# Tuning a nanobody against a TOBE domain protein

The target was a TOBE domain-containing protein from Streptosporangiaceae, possibly a single domain of a larger protein. The site was a patch of strands and adjoining loops, mixing hydrophobic and charged side chains.

Target sequence: MNHLPGLVSGDRVTVLGQTLPVEGQAPDTAQADVLVRPEAVLVTPDAEGDGIVMVSSFRGSTARLRVRLGDGTEVLADVPGHDSARFAPGTAVRIGLVERPVLVSARSETGAAAAVPEPDVV

Starting nanobody, 123 residues: QVQLVESGGGLVQAGGSLRLSCAASGRTSSISPMAWFRQAPGKEREFVAAVNKNGNEFYADSVKGRFTISRDNAKNTVFLQMNSLKPEDTAVYYCAAQVRGRSSDDPPPEYYWGQGTQVTVSS

Here is the predicted structure of the unmutated complex.
Amino acid sequence: MNHLPGLVSGDRVTVLGQTLPVEGQAPDTAQADVLVRPEAVLVTPDAEGDGIVMVSSFRGSTARLRVRLGDGTEVLADVPGHDSARFAPGTAVRIGLVERPVLVSARSETGAAAAVPEPDVV
Amino acid sequence: QVQLVESGGGLVQAGGSLRLSCAASGRTSSISPMAWFRQAPGKEREFVAAVNKNGNEFYADSVKGRFTISRDNAKNTVFLQMNSLKPEDTAVYYCAAQVRGRSSDDPPPEYYWGQGTQVTVSS
């Protein structure tokens, strides 16, 4: 599960430059964590894209990519296993999200969401 | 067409430093990321570092903190400063560049490769 920074406005959230409806009740705060499954991330090879593929892990019918964006954000994405050759490490990519409502949680500076997750869960 | 010429390889003792350069010529205005890869004997080519047009830097975990990539857009040149070199850094280092495709819709990236420059780190 990706936890991506987003800006909430009303019942919508802007994340990765894309504005999507919030699933369920939007939080009262403007800053939120947007929860996105790797299967809902769209990855396109693009020399002018903001991301670089850091790791490609073949999993059979899918390959899981770890993509780093220019701001240091890392995004997990699943692509079809037969496409994995297009996403070798070092490949520049453009990242998008499936156009669907997304779950958000309020960003907390001290709450339970601030419990430190292990960043290297593979 | 893009042509890439690497230089700066050589023999250095462990703990030492080298600076690699890669000069690009040809259709250089279309280059976005320039990158370094390396290939040790008997191993597959692996990604080392990249820098895009915006100056964002990307590093493989094995070199982060020791290597620094930089880019001189005016000279179409990318550099790799390699510090604290270890014997496992011994490899042929290849410069690579991705260019925009001519299609406006979902263009595939095209990598162009240099000839490689040998880096040997002795213990």

Numbering runs sequentially along each chain rather than following an antibody scheme. All structures were modeled, and every verdict on binding is a prediction drawn from them, not a measurement. Each mutant was built from, and compared with, the best design so far, called the baseline.

## 1. Pro107Ser and Tyr111Leu

Pro107Ser and Tyr111Leu, both in CDR3, were expected to hurt badly. Position 107 lost its faint contact with target Pro45, while position 111 went from grazing target Thr91 to grazing Ala88, Pro89 and Gly90. The nanobody shifted, gaining some contacts but breaking the salt bridge from its Asp106 to target Arg94. Losing a rigid proline may have loosened the loop.

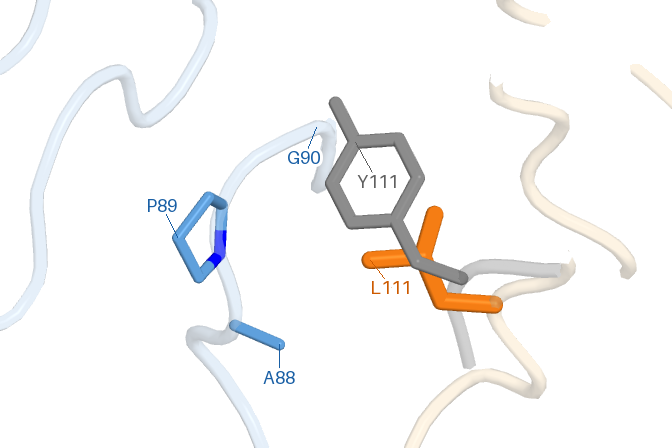
Tyr111Leu near target Ala88, Pro89 and Gly90, with the old binder overlaid on the new pose (old side chain gray, new orange, target blue). Each close-up shows one of several predicted models, with close polar atoms joined by dashes; the text counts only contacts that most of the models share.

## 2. Gln98Val and Pro107Met

Combining Gln98Val with Pro107Met was expected to reduce affinity sharply, and the mutant could not be placed reliably. In the baseline, Gln98 of CDR3 lay against target Thr91 and Ala92 and hydrogen-bonded to the Ala92 backbone. Valine's side chain cannot make that bond, although losing Pro107, which brushed target Pro45, may also have mattered.

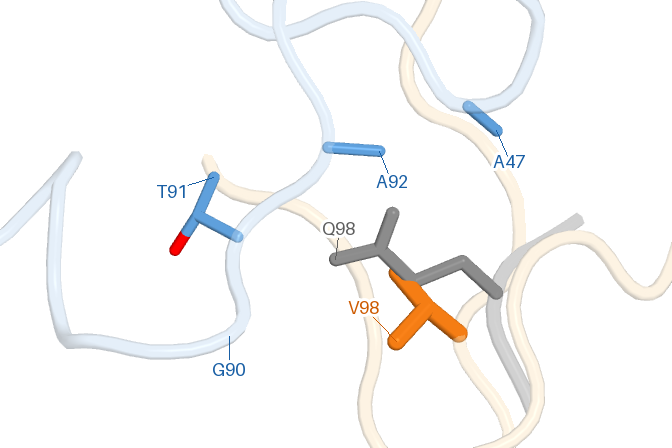
Gln98Val with target Ala47, Gly90, Thr91 and Ala92.

## 3. Phe58Trp and Asp106Leu

Phe58Trp with Asp106Leu was expected to make little difference. In CDR2, tryptophan kept phenylalanine's contacts with target Ile52, Arg68, Leu69 and Gly70, reached Gly51, and hydrogen-bonded to the Arg68 backbone. In CDR3, leucine gave up the contact with target Thr44 and the salt bridge to Arg94, only skimming Arg86. A gain and a loss may have canceled.

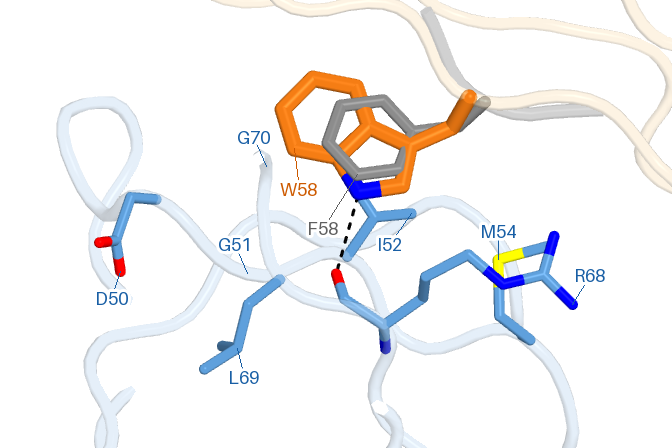
Phe58Trp among target Gly51, Ile52, Arg68, Leu69 and Gly70.

## 4. Asn56Val and Pro109Trp

A large loss of affinity was expected from Asn56Val and Pro109Trp, which yielded no dependable binding pose. Asn56 of CDR2 had rested on target Gly70, and Pro109 of CDR3 on target Pro45. Tryptophan may have been too bulky for proline's place, or branched valine may have suited the CDR2 turn poorly.

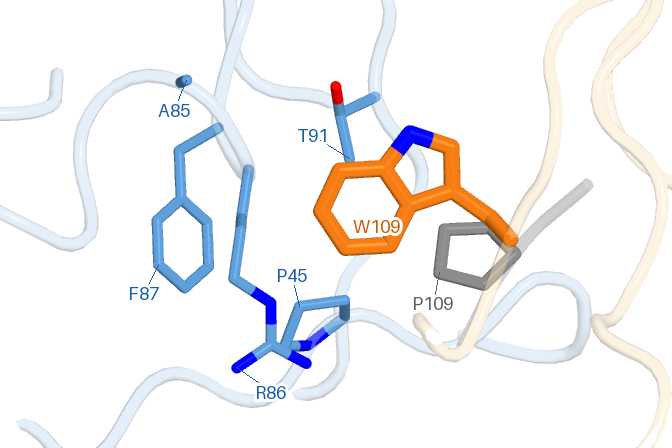
Pro109Trp with target Pro45, Ala85, Arg86, Phe87 and Thr91.

## 5. Ser32Pro and Phe58Asn

Ser32Pro together with Phe58Asn was expected to hurt severely, leaving the binding mode uncertain. Ser32 of CDR1 had touched target Ala47 and Glu48 and hydrogen-bonded to the Ala47 backbone. Proline removed the hydroxyl and constrained the loop, while small, polar asparagine probably could not cover target Ile52 and Leu69 as the aromatic ring had.

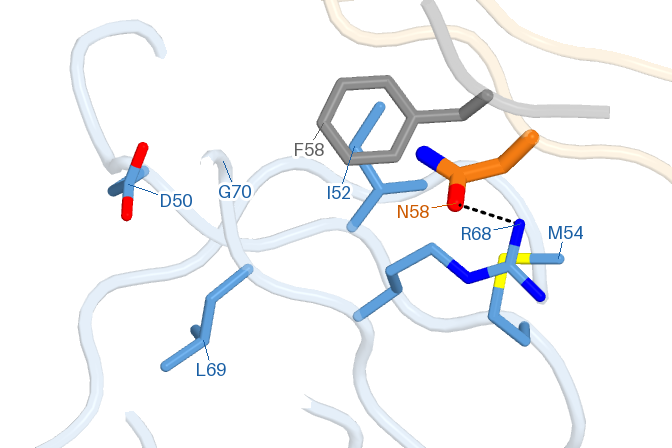
Phe58Asn with target Ile52, Met54, Arg68, Leu69 and Gly70.

## 6. Pro108Asp and Tyr111Asn

The CDR3 replacements Pro108Asp and Tyr111Asn were expected to enhance affinity. Pro108 had made no lasting contact, whereas aspartate settled against target Pro45 and formed a salt bridge with Arg86, on a target helix. The nanobody's Pro109 also reached target Asp46. Asn111 lost tyrosine's light touch on target Thr91, so the new charge pair was the likelier, though unproven, cause. This mutant became the baseline.

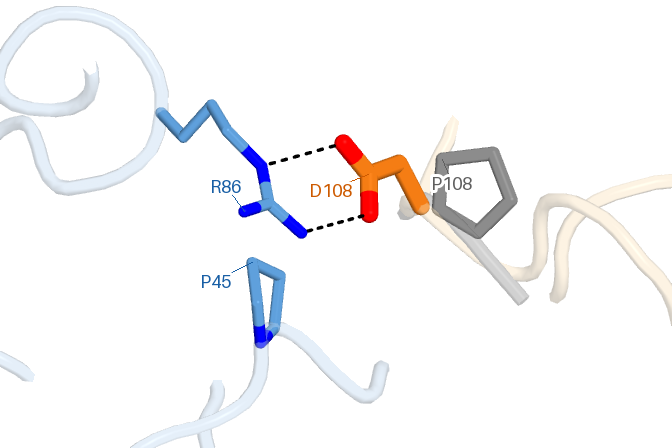
Pro108Asp beside target Pro45 and Arg86.

## 7. Phe58Leu and Gln98Leu

Phe58Leu and Gln98Leu were expected to weaken binding greatly, and no trustworthy complex emerged. Phe58 had covered target Ile52 and Arg68 through Gly70, while Gln98 now hydrogen-bonded to the backbones of target Gly90 and Ala92. Leucine offers neither a flat ring nor an amide, so either replacement could have been responsible.

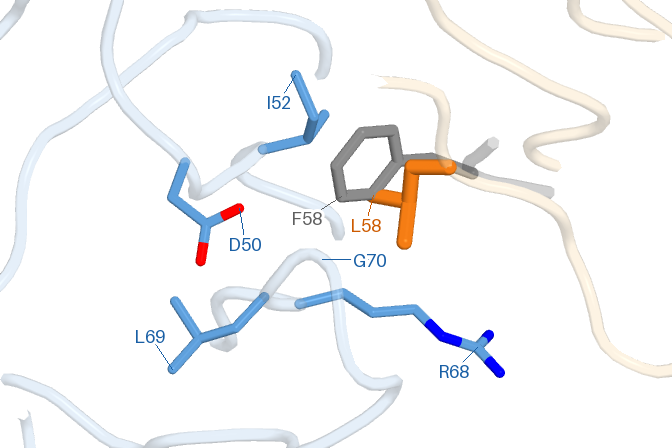
Phe58Leu with target Asp50, Ile52, Arg68, Leu69 and Gly70.

## 8. Phe58Leu and Asp108Glu

Paired with Asp108Glu, Phe58Leu was expected to hurt heavily, with no reliable placement on the target. Glutamate retained the charge that had paired with target Arg86, though its extra length might have fitted poorly beside Pro45. Since that replacement was conservative, suspicion fell mainly on losing the ring against target Ile52 and Leu69.

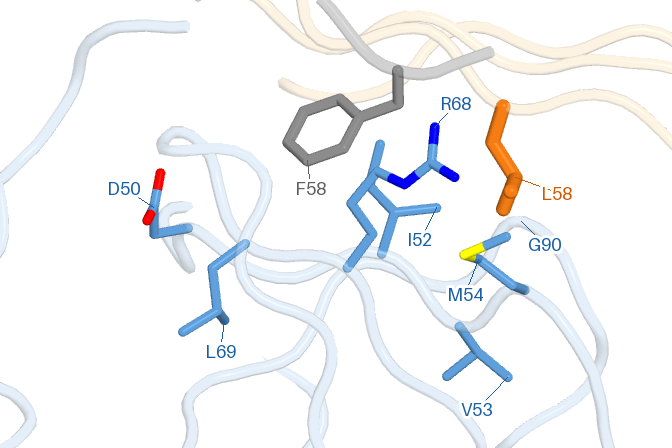
Phe58Leu with target Ile52, Val53, Met54, Arg68 and Leu69.

## 9. Asn52Phe and Arg100Ile

For Asn52Phe with Arg100Ile, a steep drop in affinity was expected. The nanobody's Asn52, in CDR2, had skimmed target Gly49 and Asp50; phenylalanine instead pressed against target Ile52 and Ala92. In CDR3, Ile100 touched target Ala47 and Glu48 but lost arginine's salt bridge to Glu48. Nanobody residues 56, 108 and 109 also lost contacts. The added hydrophobic contacts, including one from framework Phe37 to target Gly90, apparently could not compensate.

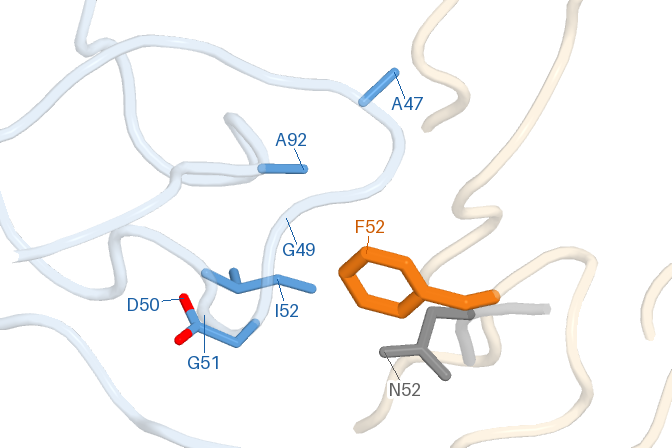
Asn52Phe with target Gly49, Asp50, Ile52 and Ala92.

## 10. Pro33Ala and Asn52Ser

Pro33Ala and Asn52Ser were expected to do substantial harm, and the pose became unreliable. Pro33 of CDR1 had sat against target Ala92, while the nanobody's Asn52 only brushed target Gly49 and Asp50. These modest contacts hardly explained so large an effect, and the residues may also have supported loop shape.

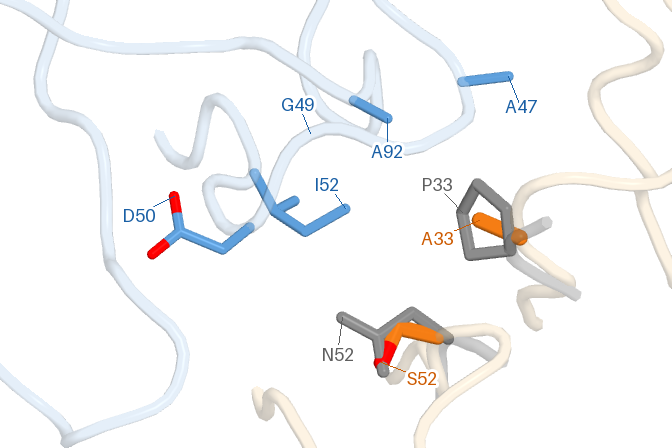
Pro33Ala and Asn52Ser, overlaid on the earlier pose, with target Ala47, Gly49, Asp50, Ile52 and Ala92.

## 11. Ser32Leu and Arg100Leu

Introducing Ser32Leu and Arg100Leu was expected to reduce affinity markedly. Leu32 touched target Ala47 and Glu48 without serine's hydrogen bond to the Ala47 backbone, and Leu100 met Glu48 without a salt bridge. The nanobody's Pro33 also left target Ala92. Surrounding an acidic side chain with hydrocarbon while removing its positive partner was probably unfavorable.

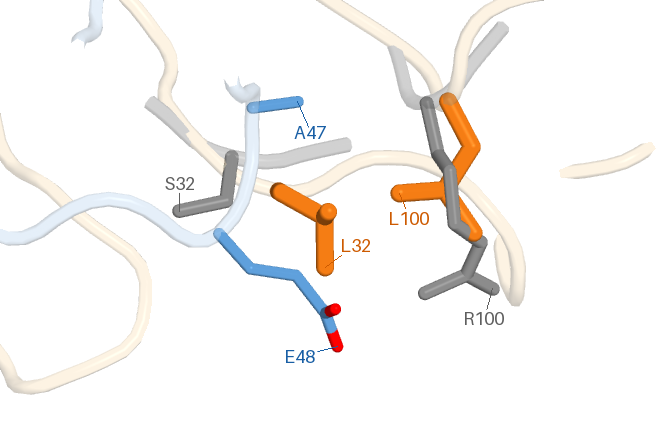
Ser32Leu and Arg100Leu beside target Ala47 and Glu48.

## 12. Asn56Asp and Pro109Val

With Asn56Asp and Pro109Val, affinity was expected to stay about the same. Aspartate still rested on target Gly70, and valine kept proline's contacts with target Pro45, Asp46 and Ala47. Both resembled the originals in size, which may explain why they were tolerated where the pairing of Val56 and Trp109 was not. The baseline stayed unchanged.

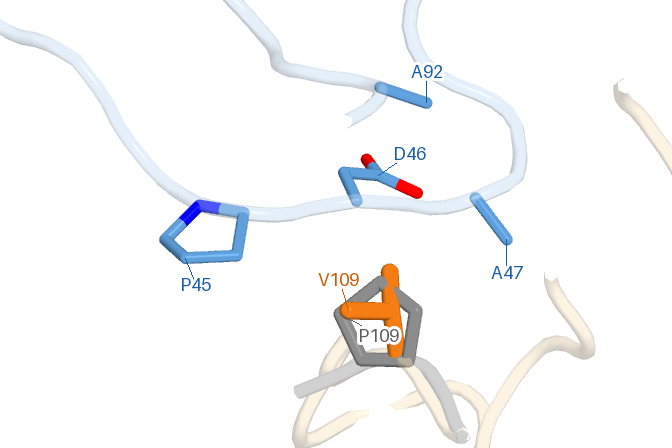
Pro109Val with target Pro45, Asp46, Ala47 and Ala92.

## 13. Ser32Gly and Asn111Trp

Ser32Gly plus Asn111Trp was expected to help. Glycine surrendered the hydrogen bond to target Ala47 and only grazed it, but neighboring Pro33 gained contact with target Ile52. Where Asn111 had made no consistent contact, tryptophan lay across target Gly90 and Thr91. Glycine leaves backbone exposed, which plausibly suited a broad ring. Both replacements joined the baseline.

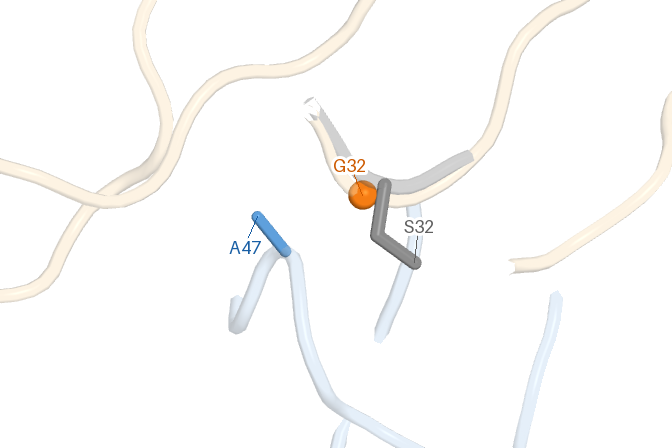
Ser32Gly beside target Ala47.

## 14. Gln98Met and Trp111Thr

Gln98Met and Trp111Thr were expected to reduce affinity. Methionine touched target Ala47, Thr91 and Ala92 but lost glutamine's hydrogen bonds to the Gly90 and Ala92 backbones. Threonine did not maintain tryptophan's contacts with target Gly90 and Thr91, and the nanobody's Asp108 slipped off target Pro45. Both replacements loosened the hold on the same stretch, so their effects could not be separated.

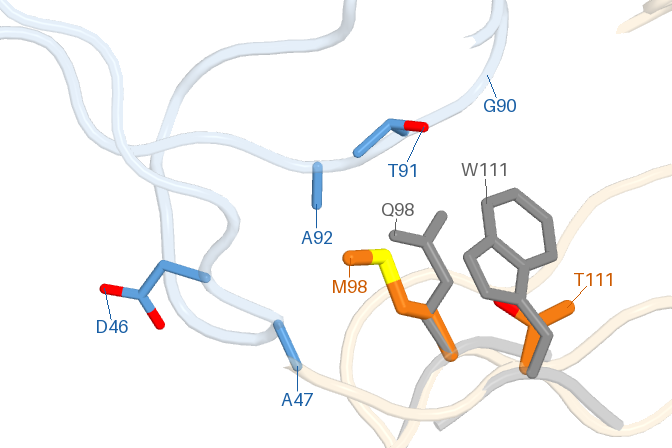
Gln98Met and Trp111Thr with target Ala47, Gly90, Thr91 and Ala92.

## 15. Tyr59Val and Gly101Val

An increase in affinity was expected from Tyr59Val and Gly101Val. In CDR2, Val59 brushed target Met54 as tyrosine had, and also Arg68. Position 101, in CDR3, made no persistent contact before or after. These contacts explained little, but the salt bridge from the nanobody's Asp106 to target Arg94, which had lapsed, returned. Valine may have steadied CDR3 by replacing flexible glycine. Both replacements were carried forward.

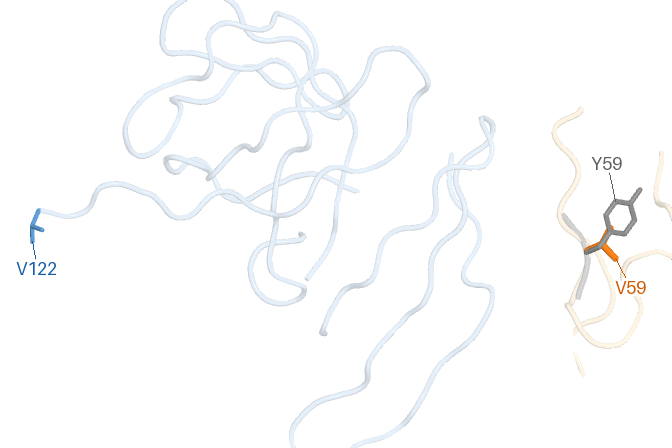
Tyr59Val, shown with target Val122.

## 16. Phe58Ile and Val59Ala

The adjacent replacements Phe58Ile and Val59Ala were expected to hurt considerably. Isoleucine held target Ile52, Met54 and Arg68 but lost Leu69 and Gly70, and Ala59 lost valine's faint contacts. The pose shifted: the nanobody's Asn52 and Asn56 gained hydrogen bonds to the backbone of target Asp50, but its Pro33 left target Ile52, its Phe47 left Met54, and its Asp61 lost a salt bridge to Arg66. The ring at 58 may have been setting the binder's orientation.

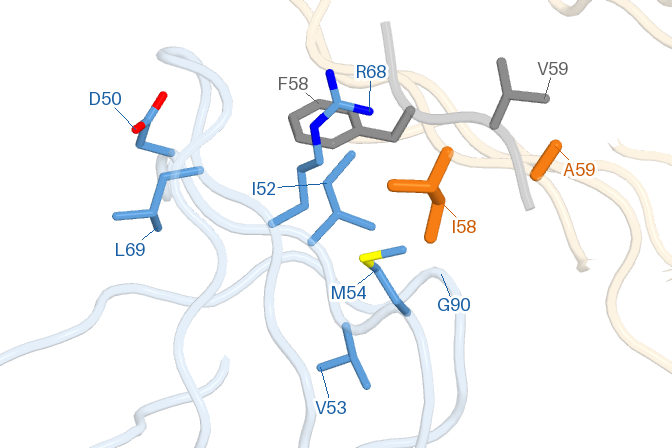
Phe58Ile and Val59Ala with target Asp50, Ile52, Met54, Arg68 and Leu69.

## 17. Val59Tyr and Asp108Pro

Val59Tyr and Asp108Pro, both restoring starting residues, were expected to lower affinity. Tyrosine kept a light touch on target Met54 but not Arg68. Proline lost the contact with target Pro45 and merely skimmed Arg86, with no charge to offer it. The missing salt bridge seemed the likelier cause.

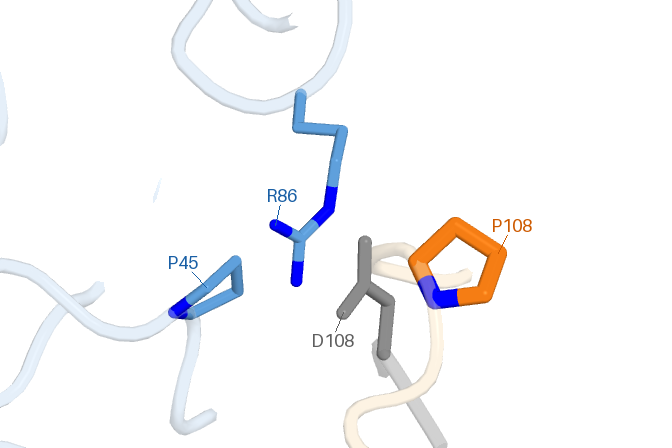
Asp108Pro beside target Pro45 and Arg86.

## What this target wants from a binder

Mutant 15 was the best design, with a confidently modeled interface and far better predicted binding than the start. It carried Ser32Gly, Tyr59Val, Gly101Val, Pro108Asp and Tyr111Trp.

Final sequence: QVQLVESGGGLVQAGGSLRLSCAASGRTSSIGPMAWFRQAPGKEREFVAAVNKNGNEFVADSVKGRFTISRDNAKNTVFLQMNSLKPEDTAVYYCAAQVRVRSSDDPDPEWYWGQGTQVTVSS

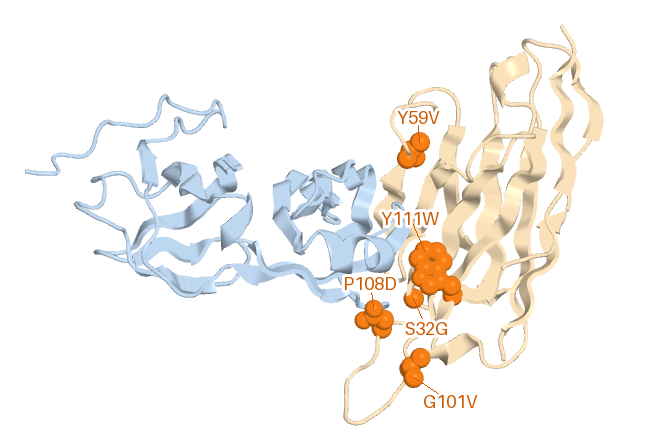
The final complex, with the target pale blue, the binder pale orange and side chains differing from the start as orange spheres.

Replacements always came in pairs, so preferences at single positions remain inferences. The predictions favored an aromatic ring at nanobody position 58, covering target Ile52, Met54 and Arg68 through Gly70. They favored glutamine at 98 to hydrogen-bond with the backbone of target Gly90 and Ala92, and tryptophan at 111 over Gly90 and Thr91. The nanobody's Pro33 and Phe47 supplied further hydrophobic contact, and a compact proline or valine at 109 suited target Pro45 through Ala47.

Around these, the predictions favored complementary charges, especially the nanobody's Arg100 opposite target Glu48 and its Asp108 opposite Arg86. Its Asp106 and Asp61 paired with target Arg94 and Arg66, although one mutant lost Asp106 at no net cost.

The modeled results argued against nonaromatic residues at 58, hydrophobic replacements at 98 or 100, great bulk at 109, and disturbing Pro33, Asn52 or Pro107 of the nanobody. Added hydrophobic contact looked most useful where it displaced no hydrogen bond or salt bridge.